User: The target is Methyltransferase type 11 domain-containing protein, from Bacteria, and the binder is a nanobody, numbered sequentially along its chain.
Target sequence: MGIDFKEADGDEKIPFENEYFDIITNRHGAYNVTELKRVLKKDGIFITQQVGAENDRELVEMLLPEYKDLPYAEHYLNIKQQEISEQGFEILESGETFQPIKFFDTGALVWFAKIIEWEFPNFSVESHLDNLYKVQEIIESNGAVEGRIHRFYIVGKKI
Starting nanobody: QVQLVESGGGVVQPGRSLRLSCAASGSSISIGLMGWYRQAPGKQRELVASIAVDRGKTNYADSVKGRFTISRDNSKNTMYLQMNSLKPEDTAVYYCYANILVESDPYTRRYRSYWGQGTQVTVSS

Predicted starting complex, target first:
Amino acid sequence: MGIDFKEADGDEKIPFENEYFDIITNRHGAYNVTELKRVLKKDGIFITQQVGAENDRELVEMLLPEYKDLPYAEHYLNIKQQEISEQGFEILESGETFQPIKFFDTGALVWFAKIIEWEFPNFSVESHLDNLYKVQEIIESNGAVEGRIHRFYIVGKKI
Amino acid sequence: QVQLVESGGGVVQPGRSLRLSCAASGSSISIGLMGWYRQAPGKQRELVASIAVDRGKTNYADSVKGRFTISRDNSKNTMYLQMNSLKPEDTAVYYCYANILVESDPYTRRYRSYWGQGTQVTVSS
């Protein structure tokens, strides 16, 4: 018998019977831990990868220094794995990465901020021009501006 | 090699207190998540209390809220579970759990889970 596998997306009910899957994965989306536990077989595996709370924070601070809210405020590895363990999963392994992202010109950073606008709320060139001049000064003296891409993963086994 | 060692279990009367300890052995231990689980005979292992170490966030099972307190001693890599107002239904083997850093560089941190051997708590008149 092969491995019963599902890629879960969202926090809704899963239209399968109890104890159906060996492995469930989830990437960058919400999940319903109660439903995951219901449909996983005993010793079944749940794997999630998520965007972390520190994602792009350096870039946001440069462009929007007045903005204090975090778009991924609860997305910390230790908090999320505590939540998963509360629902009867043993956390077998977890980890996080902080990979650099660099911009060598201010226009590229502006484009990036407009593509992922939920991370840069109310950003506009017109409203934040002084901040863009400061970014340009950094690029001229250091060669680039740099941020960090924060990702984490959790591997849980249903108890 | 990391080992978790529980202590402090025993037999007590209802309404009394016990304090469990969990010592993590090994040099340069960095812990992400710690906690206590318990397993009564014929039942599934269940979470009792946990602490996310970097933020100090604790969590408790509903059945123990207000009676049990999880805490840490930074200087000794030791975790405690203070169990007050013990009831017969608290009778179980109590296991220490920790998620411990096994790889770290400027870009990456990885953790693995470790379990203790368990300590028996019996609450009986």
Everything said here about structure and binding is computed; none of it has been measured. The first candidate carries R55S in CDR2 and R110S in CDR3. How does it fare?

Model: Computed binding goes down sharply, and the parent sequence stays as it is. In the parent sequence, Arg55 hydrogen-bonds to the target's Tyr76 and lies against Tyr76 and Ile79, while Arg110 forms a salt bridge with the target's Glu93. Serine is short and uncharged, so it can't replace that salt bridge, which probably matters here. The model finds no reliable placement for this candidate, so its own contacts can't be read, and the two swaps can't be separated.

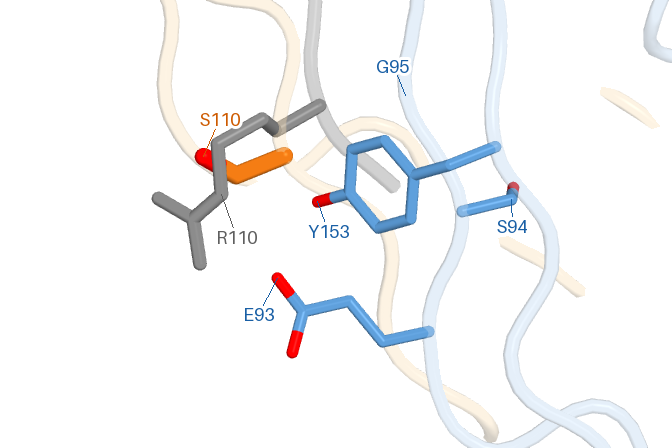
Close-up of R110S laid onto the parent pose, with the old side chain in gray, the new one in orange and the target's Glu93, Ser94, Gly95 and Tyr153 in blue. Only one of the repeated predictions is pictured each time, with dashes for its possible hydrogen bonds; some don't hold up in repeat predictions, and the text doesn't count them.

User: What about L33V in CDR1 together with Y107N in CDR3?

Model: This pair is expected to hurt badly, so neither swap is kept. Leu33 rests on the target's Gln81 and Gln82. Tyr107 pairs backbone to backbone with Phe98 on a target strand, and its ring covers Phe98 and Pro100. Asparagine is smaller and polar, a likely poor match for that greasy patch. Again no trustworthy pose emerges, and the share of each swap is unknown.

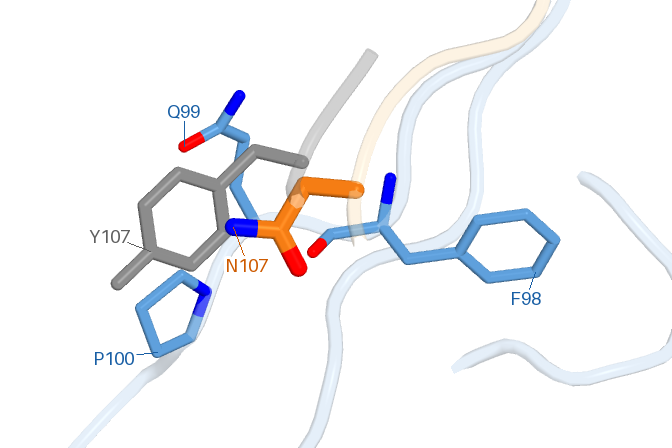
Close-up of Y107N beside the target's Phe98, Gln99 and Pro100.

User: Now a single swap in CDR2, A52Q. What does the longer, polar side chain do?

Model: It is expected to reduce affinity, and Ala52 stays. The result is not obvious from the contacts. Ala52 only touches the target's Asn78, whereas Gln52 hydrogen-bonds to the backbone of Asn78 and to Gln82. Against that, the neighboring Asp54 loses its packing on Asn78. Perhaps the longer side chain crowds this spot, but the contacts alone don't settle it.

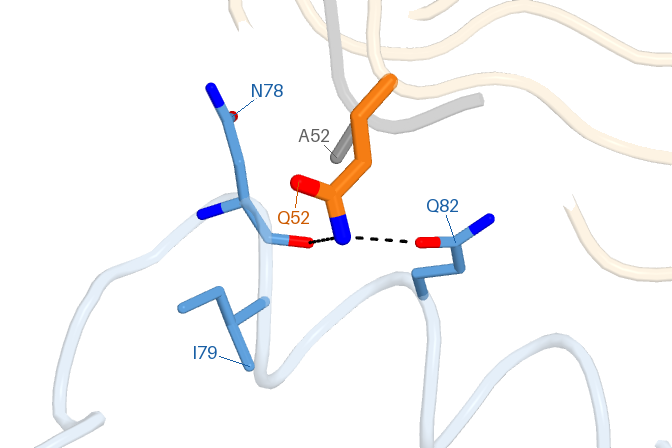
Close-up of A52Q near the target's Asn78, Ile79 and Gln82.

User: And L33N, at the CDR1 position that sits over the target's helix?

Model: The predicted effect is negative, so Leu33 remains. Asn33 gains a hydrogen bond to the backbone of the target's Asn78 but gives up the packing on Gln81 and Gln82. Nearby, Asp54 no longer packs on Asn78, Arg55 no longer packs on Ile79, and Asn99 loses its hydrogen bond to Ser94. One polar contact seems a poor trade for a bulky, nonpolar side chain.

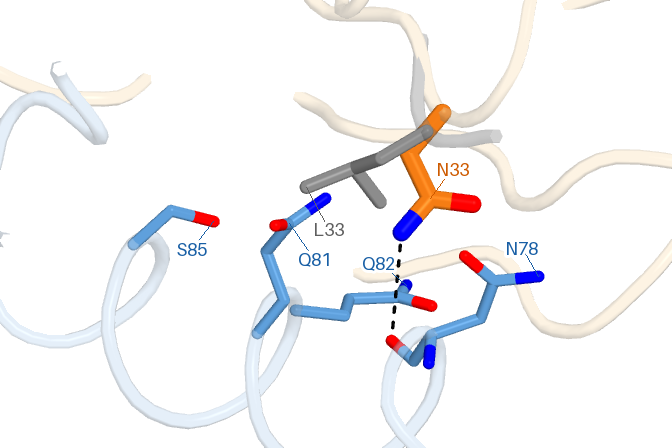
Close-up of L33N with the target's Asn78, Gln81, Gln82 and Ser85.

User: Take R55Y in CDR2, which exchanges a charged chain for an aromatic one.

Model: This one is expected to enhance affinity, and Tyr55 joins the parent sequence. The hydrogen bond from Arg55 to the target's Tyr76 disappears, but Tyr55 still lies on Tyr76 and Ile79. An aromatic ring plausibly suits that aromatic and aliphatic surface better than a charge does. The gain comes even though Asp54 loses packing on Asn78 and Arg109 loses packing on Glu96.

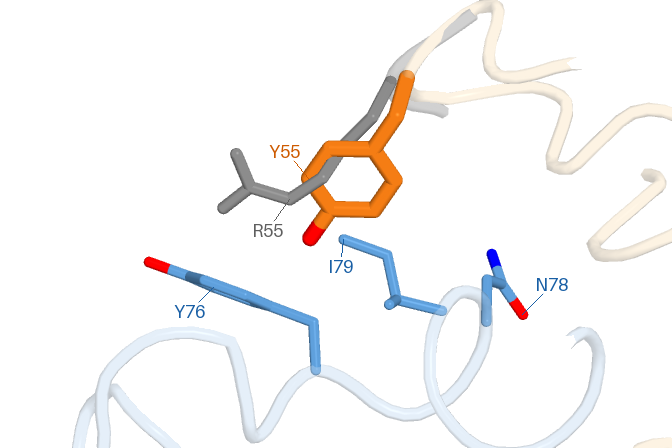
Close-up of R55Y beside the target's Tyr76, Asn78 and Ile79.

User: From that new parent sequence, what do Y55R and Y107W do together?

Model: Computed binding goes down, and both tyrosines stay. Arg55 still packs on the target's Tyr76 and Ile79, without regaining its earlier hydrogen bond. Trp107 keeps the backbone pairing with Phe98 and spreads over Phe98, Gln99 and Pro100. Since Y55R simply reverses the previous gain, it may account for the loss; whether tryptophan helps or harms at 107 stays open.

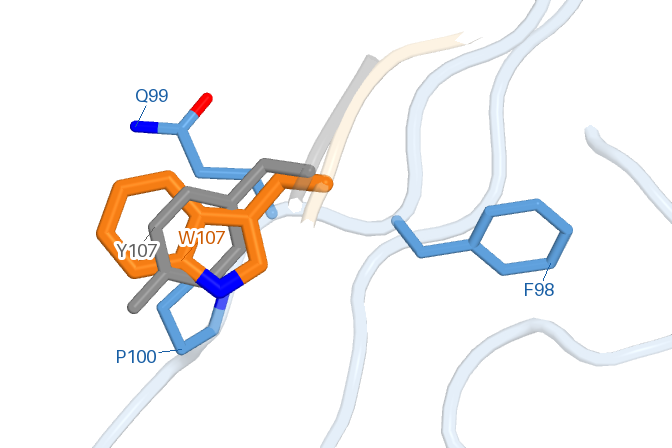
Close-up of Y107W against the target's Phe98, Gln99 and Pro100.

User: Next come L33S in CDR1 and Y111T in CDR3.

Model: They are predicted to diminish binding severely, and the parent sequence is unchanged. Leu33 covers the target's Gln81 and Gln82, while Tyr111 packs on Leu77 and Ser94 and pairs with Ser94 through the backbone. Both replacements are smaller, so lost packing is a likely cause. No dependable pose comes out, and this candidate can't say which swap does more damage.

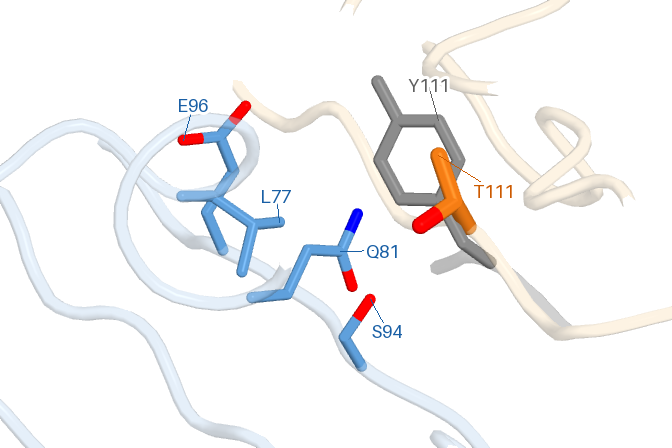
Close-up of Y111T laid onto the parent pose, with the target's Leu77, Gln81, Ser94 and Glu96.

User: How about L33F in CDR1 with D54E in CDR2?

Model: The predicted effect is positive, and both swaps are carried forward. Phe33 reaches over Gln81, Gln82 and Ser85 of the target, farther than Leu33 did. Tyr37 now hydrogen-bonds to Ser85, and Ser50 moves its hydrogen bond from Gln82 to Glu86. Glu54 has no lasting contact, and some packing by Tyr55 and a backbone hydrogen bond from Lys57 are lost. The larger aromatic surface is a reasonable explanation, though the pair was modelled only together.

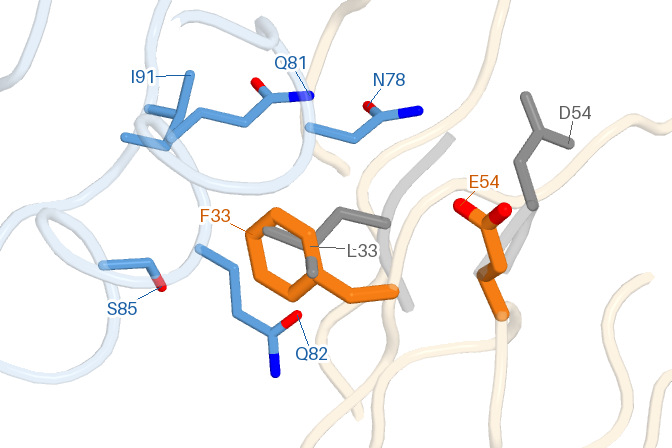
Close-up of L33F and D54E near the target's Asn78, Gln81, Gln82, Ser85 and Ile91.

User: Then R110Y in CDR3, tested by itself?

Model: It is expected to hurt a great deal, so Arg110 stays. Arg110 packs on the target's Glu93 and forms a salt bridge with it. Tyrosine is large but carries no positive charge, which suggests that charge, more than bulk, is what Glu93 calls for. The model can't place this candidate with confidence.

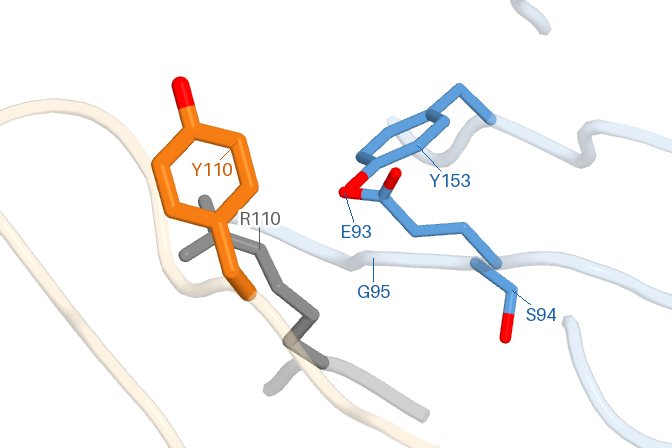
Close-up of R110Y by the target's Glu93, Ser94, Gly95 and Tyr153.

User: What happens with Y97N and Y107V, both in CDR3?

Model: Computed binding drops steeply, and neither is adopted. Tyr97's side chain hydrogen-bonds to the backbone of the target's Ile91; Asn97 holds nothing steadily. Val107 keeps the backbone pairing with Phe98 and touches Phe98 and Gln99, but no longer Pro100. Hydrogen bonds from Tyr37, Ser50 and Asn99 to the target's helix also go. Asparagine's shorter reach may be to blame, but the pair leaves that unproven.

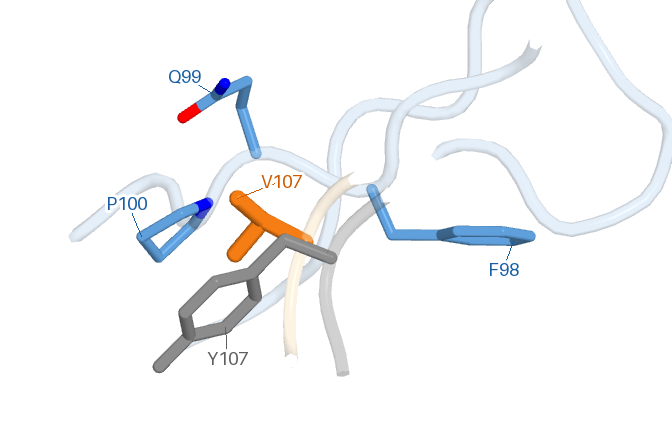
Close-up of Y107V with the target's Phe98, Gln99 and Pro100.

User: And Y111T alone?

Model: A large loss of affinity is expected, so Tyr111 remains. Thr111 keeps the backbone pairing with the target's Ser94 and even adds side-chain hydrogen bonds to Gln81 and Ser94. What goes is the packing on Leu77 and the hydrogen bond to Asn78. The tyrosine's bulk against Leu77 therefore looks more valuable than threonine's polar contacts.

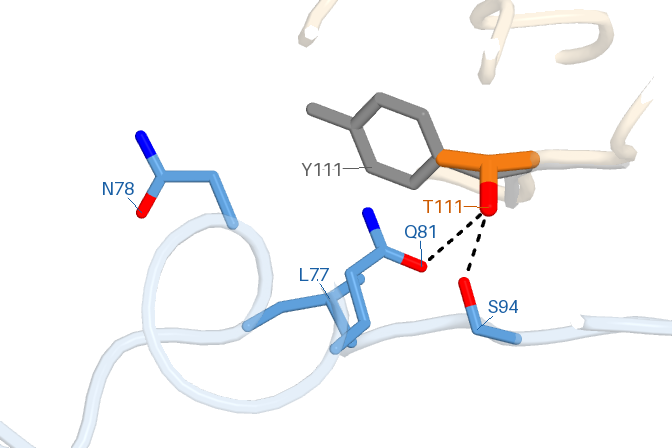
Close-up of Y111T near the target's Leu77, Asn78, Gln81 and Ser94.

User: Y97N alone, then, without the change at 107?

Model: It is predicted to diminish binding strongly by itself, and Tyr97 stays. The hydrogen bond to Ile91's backbone vanishes, along with those from Tyr37 to Ser85's backbone, Ser50 to Glu86 and Asn99 to Gln81. New contacts by Tyr55, Lys57 and Asn99 don't make up for it. So Asn97 is enough to explain a large drop in the earlier pair, while the effect of Val107 remains unknown.

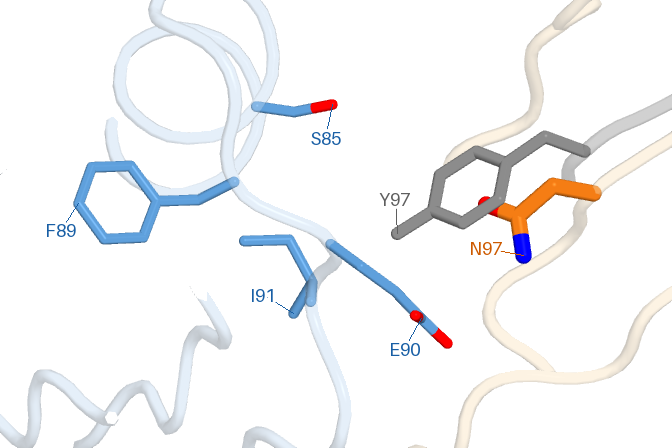
Close-up of Y97N beside the target's Ser85, Phe89, Glu90 and Ile91.

User: What does F33S do in CDR1?

Model: It is expected to reduce affinity greatly, so Phe33 is retained. Phe33 lies across the target's Gln81, Gln82 and Ser85; Ser33 just grazes Gln81. Small gains by Ser50 and Thr108 don't offset this. The likeliest reason is the loss of a broad aromatic surface.

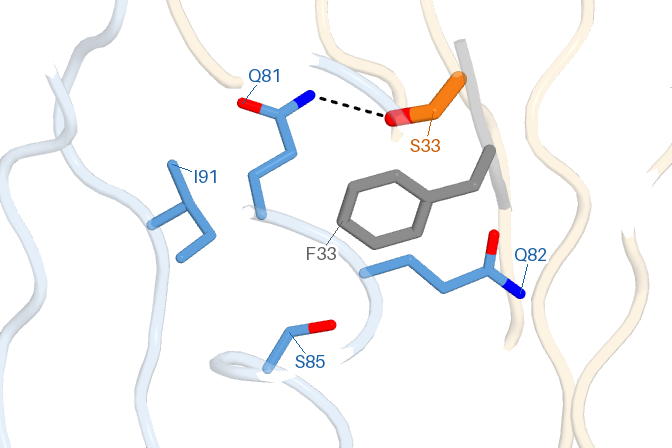
Close-up of F33S with the target's Gln81, Gln82, Ser85 and Ile91.

User: And N59Y, at the edge of CDR2?

Model: The predicted effect is negative, and Asn59 stays. Both side chains pack on the target's Glu86. With Tyr59, Lys57 gains a salt bridge to Glu83 and Ser50 bonds to Gln82, but Tyr37 loses its hydrogen bond to Ser85's backbone and Ser50 loses Glu86. With gains and losses this mixed, the contacts don't explain the result.

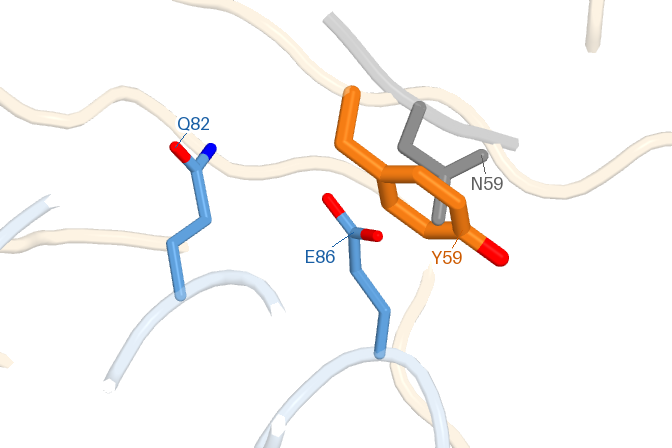
Close-up of N59Y near the target's Gln82 and Glu86.

User: Position 52 again, this time A52N?

Model: This swap is predicted to boost binding, and Asn52 enters the parent sequence. Ala52 hardly meets the target, whereas Asn52 hydrogen-bonds to the backbone of Asn78 and to Gln82. Glu54 also gains a hydrogen bond to Asn78, and Tyr55 packs there. A short polar side chain seems to suit this polar spot. Gln52 made similar bonds yet was expected to hurt; its extra length may matter, but it was modelled in an earlier parent sequence.

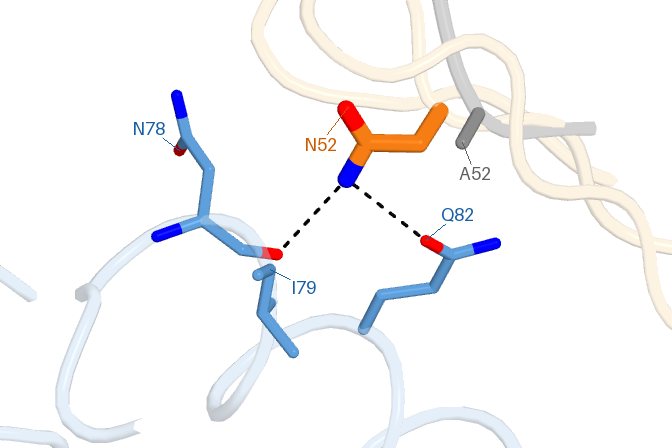
Close-up of A52N with the target's Asn78, Ile79 and Gln82.

User: What about the small change T108S in CDR3?

Model: Computed binding stays about level, so the parent sequence keeps Thr108. The threonine lightly touches the target's Glu96, Thr97 and Gln99, and Ser108 packs on Thr97. The two are similar small polar residues, which fits the lack of any clear effect.

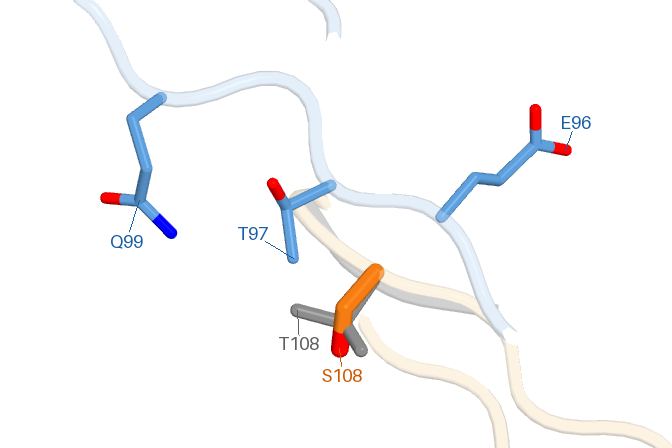
Close-up of T108S beside the target's Glu96, Thr97 and Gln99.

User: Y97F keeps the ring at 97 and removes only the hydroxyl. How does that go?

Model: It is expected to hurt, and Tyr97 stays. Phe97 can't make the side-chain hydrogen bond to Ile91's backbone, and it only brushes Ser85. Tyr37, Tyr55 and Lys57 each lose a contact with the helix too. The hydroxyl therefore seems to matter, and the ring alone is not enough.

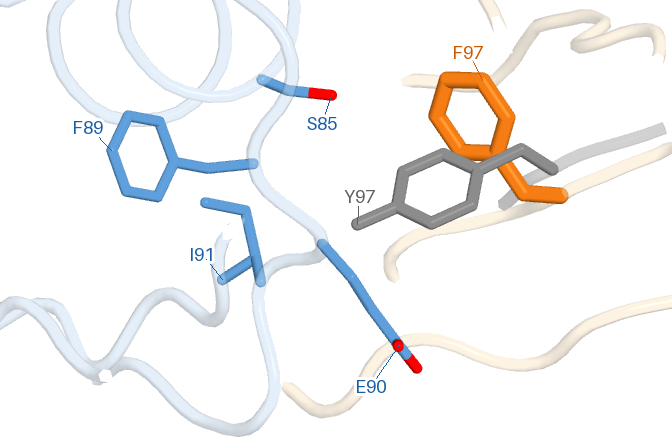
Close-up of Y97F near the target's Ser85, Phe89, Glu90 and Ile91.

User: Lastly, Y55L in CDR2 with Y111N in CDR3?

Model: A marked loss of binding is predicted, and both tyrosines are kept. Leu55 still packs on the target's Ile79 but not on Asn78. Asn111 holds the backbone pairing with Ser94 and adds a side-chain hydrogen bond there, yet loses Leu77 and Asn78. Lys57 also loses its contacts with Gln82 and Glu83. Losing the tyrosine at 111 could explain much of this, as Y111T did, but the pair doesn't isolate it.

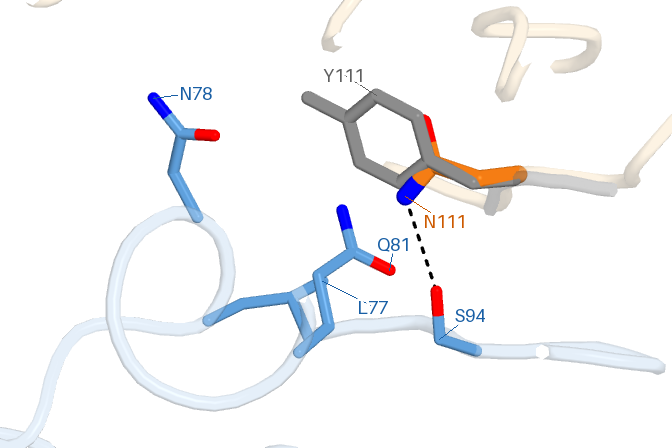
Close-up of Y111N with the target's Leu77, Asn78, Gln81 and Ser94.

User: So which sequence ends up best?

Model: The one carrying L33F, A52N, D54E and R55Y, whose computed binding is far above that of the starting nanobody.
Final nanobody: QVQLVESGGGVVQPGRSLRLSCAASGSSISIGFMGWYRQAPGKQRELVASINVEYGKTNYADSVKGRFTISRDNSKNTMYLQMNSLKPEDTAVYYCYANILVESDPYTRRYRSYWGQGTQVTVSS

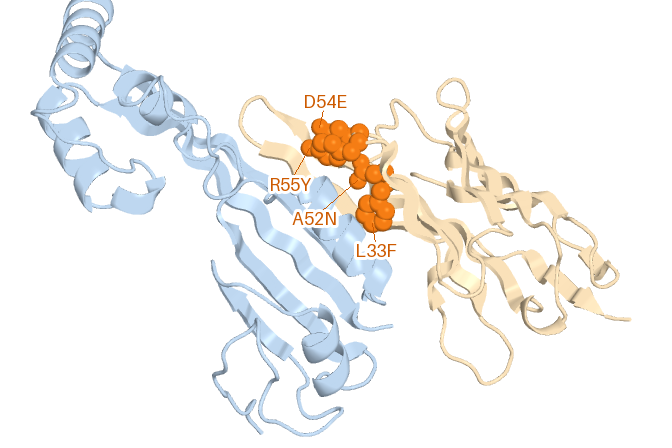
The whole final complex, target in pale blue and nanobody in pale orange, with the side chains that differ from the start shown as orange spheres.

User: What does this target want from a binder?

Model: The predictions favor a broad aromatic at 33, over the helix residues Gln81, Gln82 and Ser85; serine and asparagine do poorly there. At 52 they favor short, polar asparagine over alanine, with glutamine unfavorable in the background where it was tried. At 55, tyrosine is preferred to arginine beside Ile79. Glu54 came in alongside Phe33, so its own worth is uncertain.

In CDR3, keep Tyr97 for both its ring and its hydroxyl, Arg110 for its positive charge facing Glu93, and Tyr111 for its bulk against Leu77. Tyr107 covers Phe98 and Pro100, but its replacements were only modelled alongside other swaps, so its importance is less sure. Position 108 tolerates serine, and asparagine is preferred to tyrosine at 59. Above all, avoid trading a large buried contact for a small polar one: new hydrogen bonds did not rescue Asn33 or Thr111.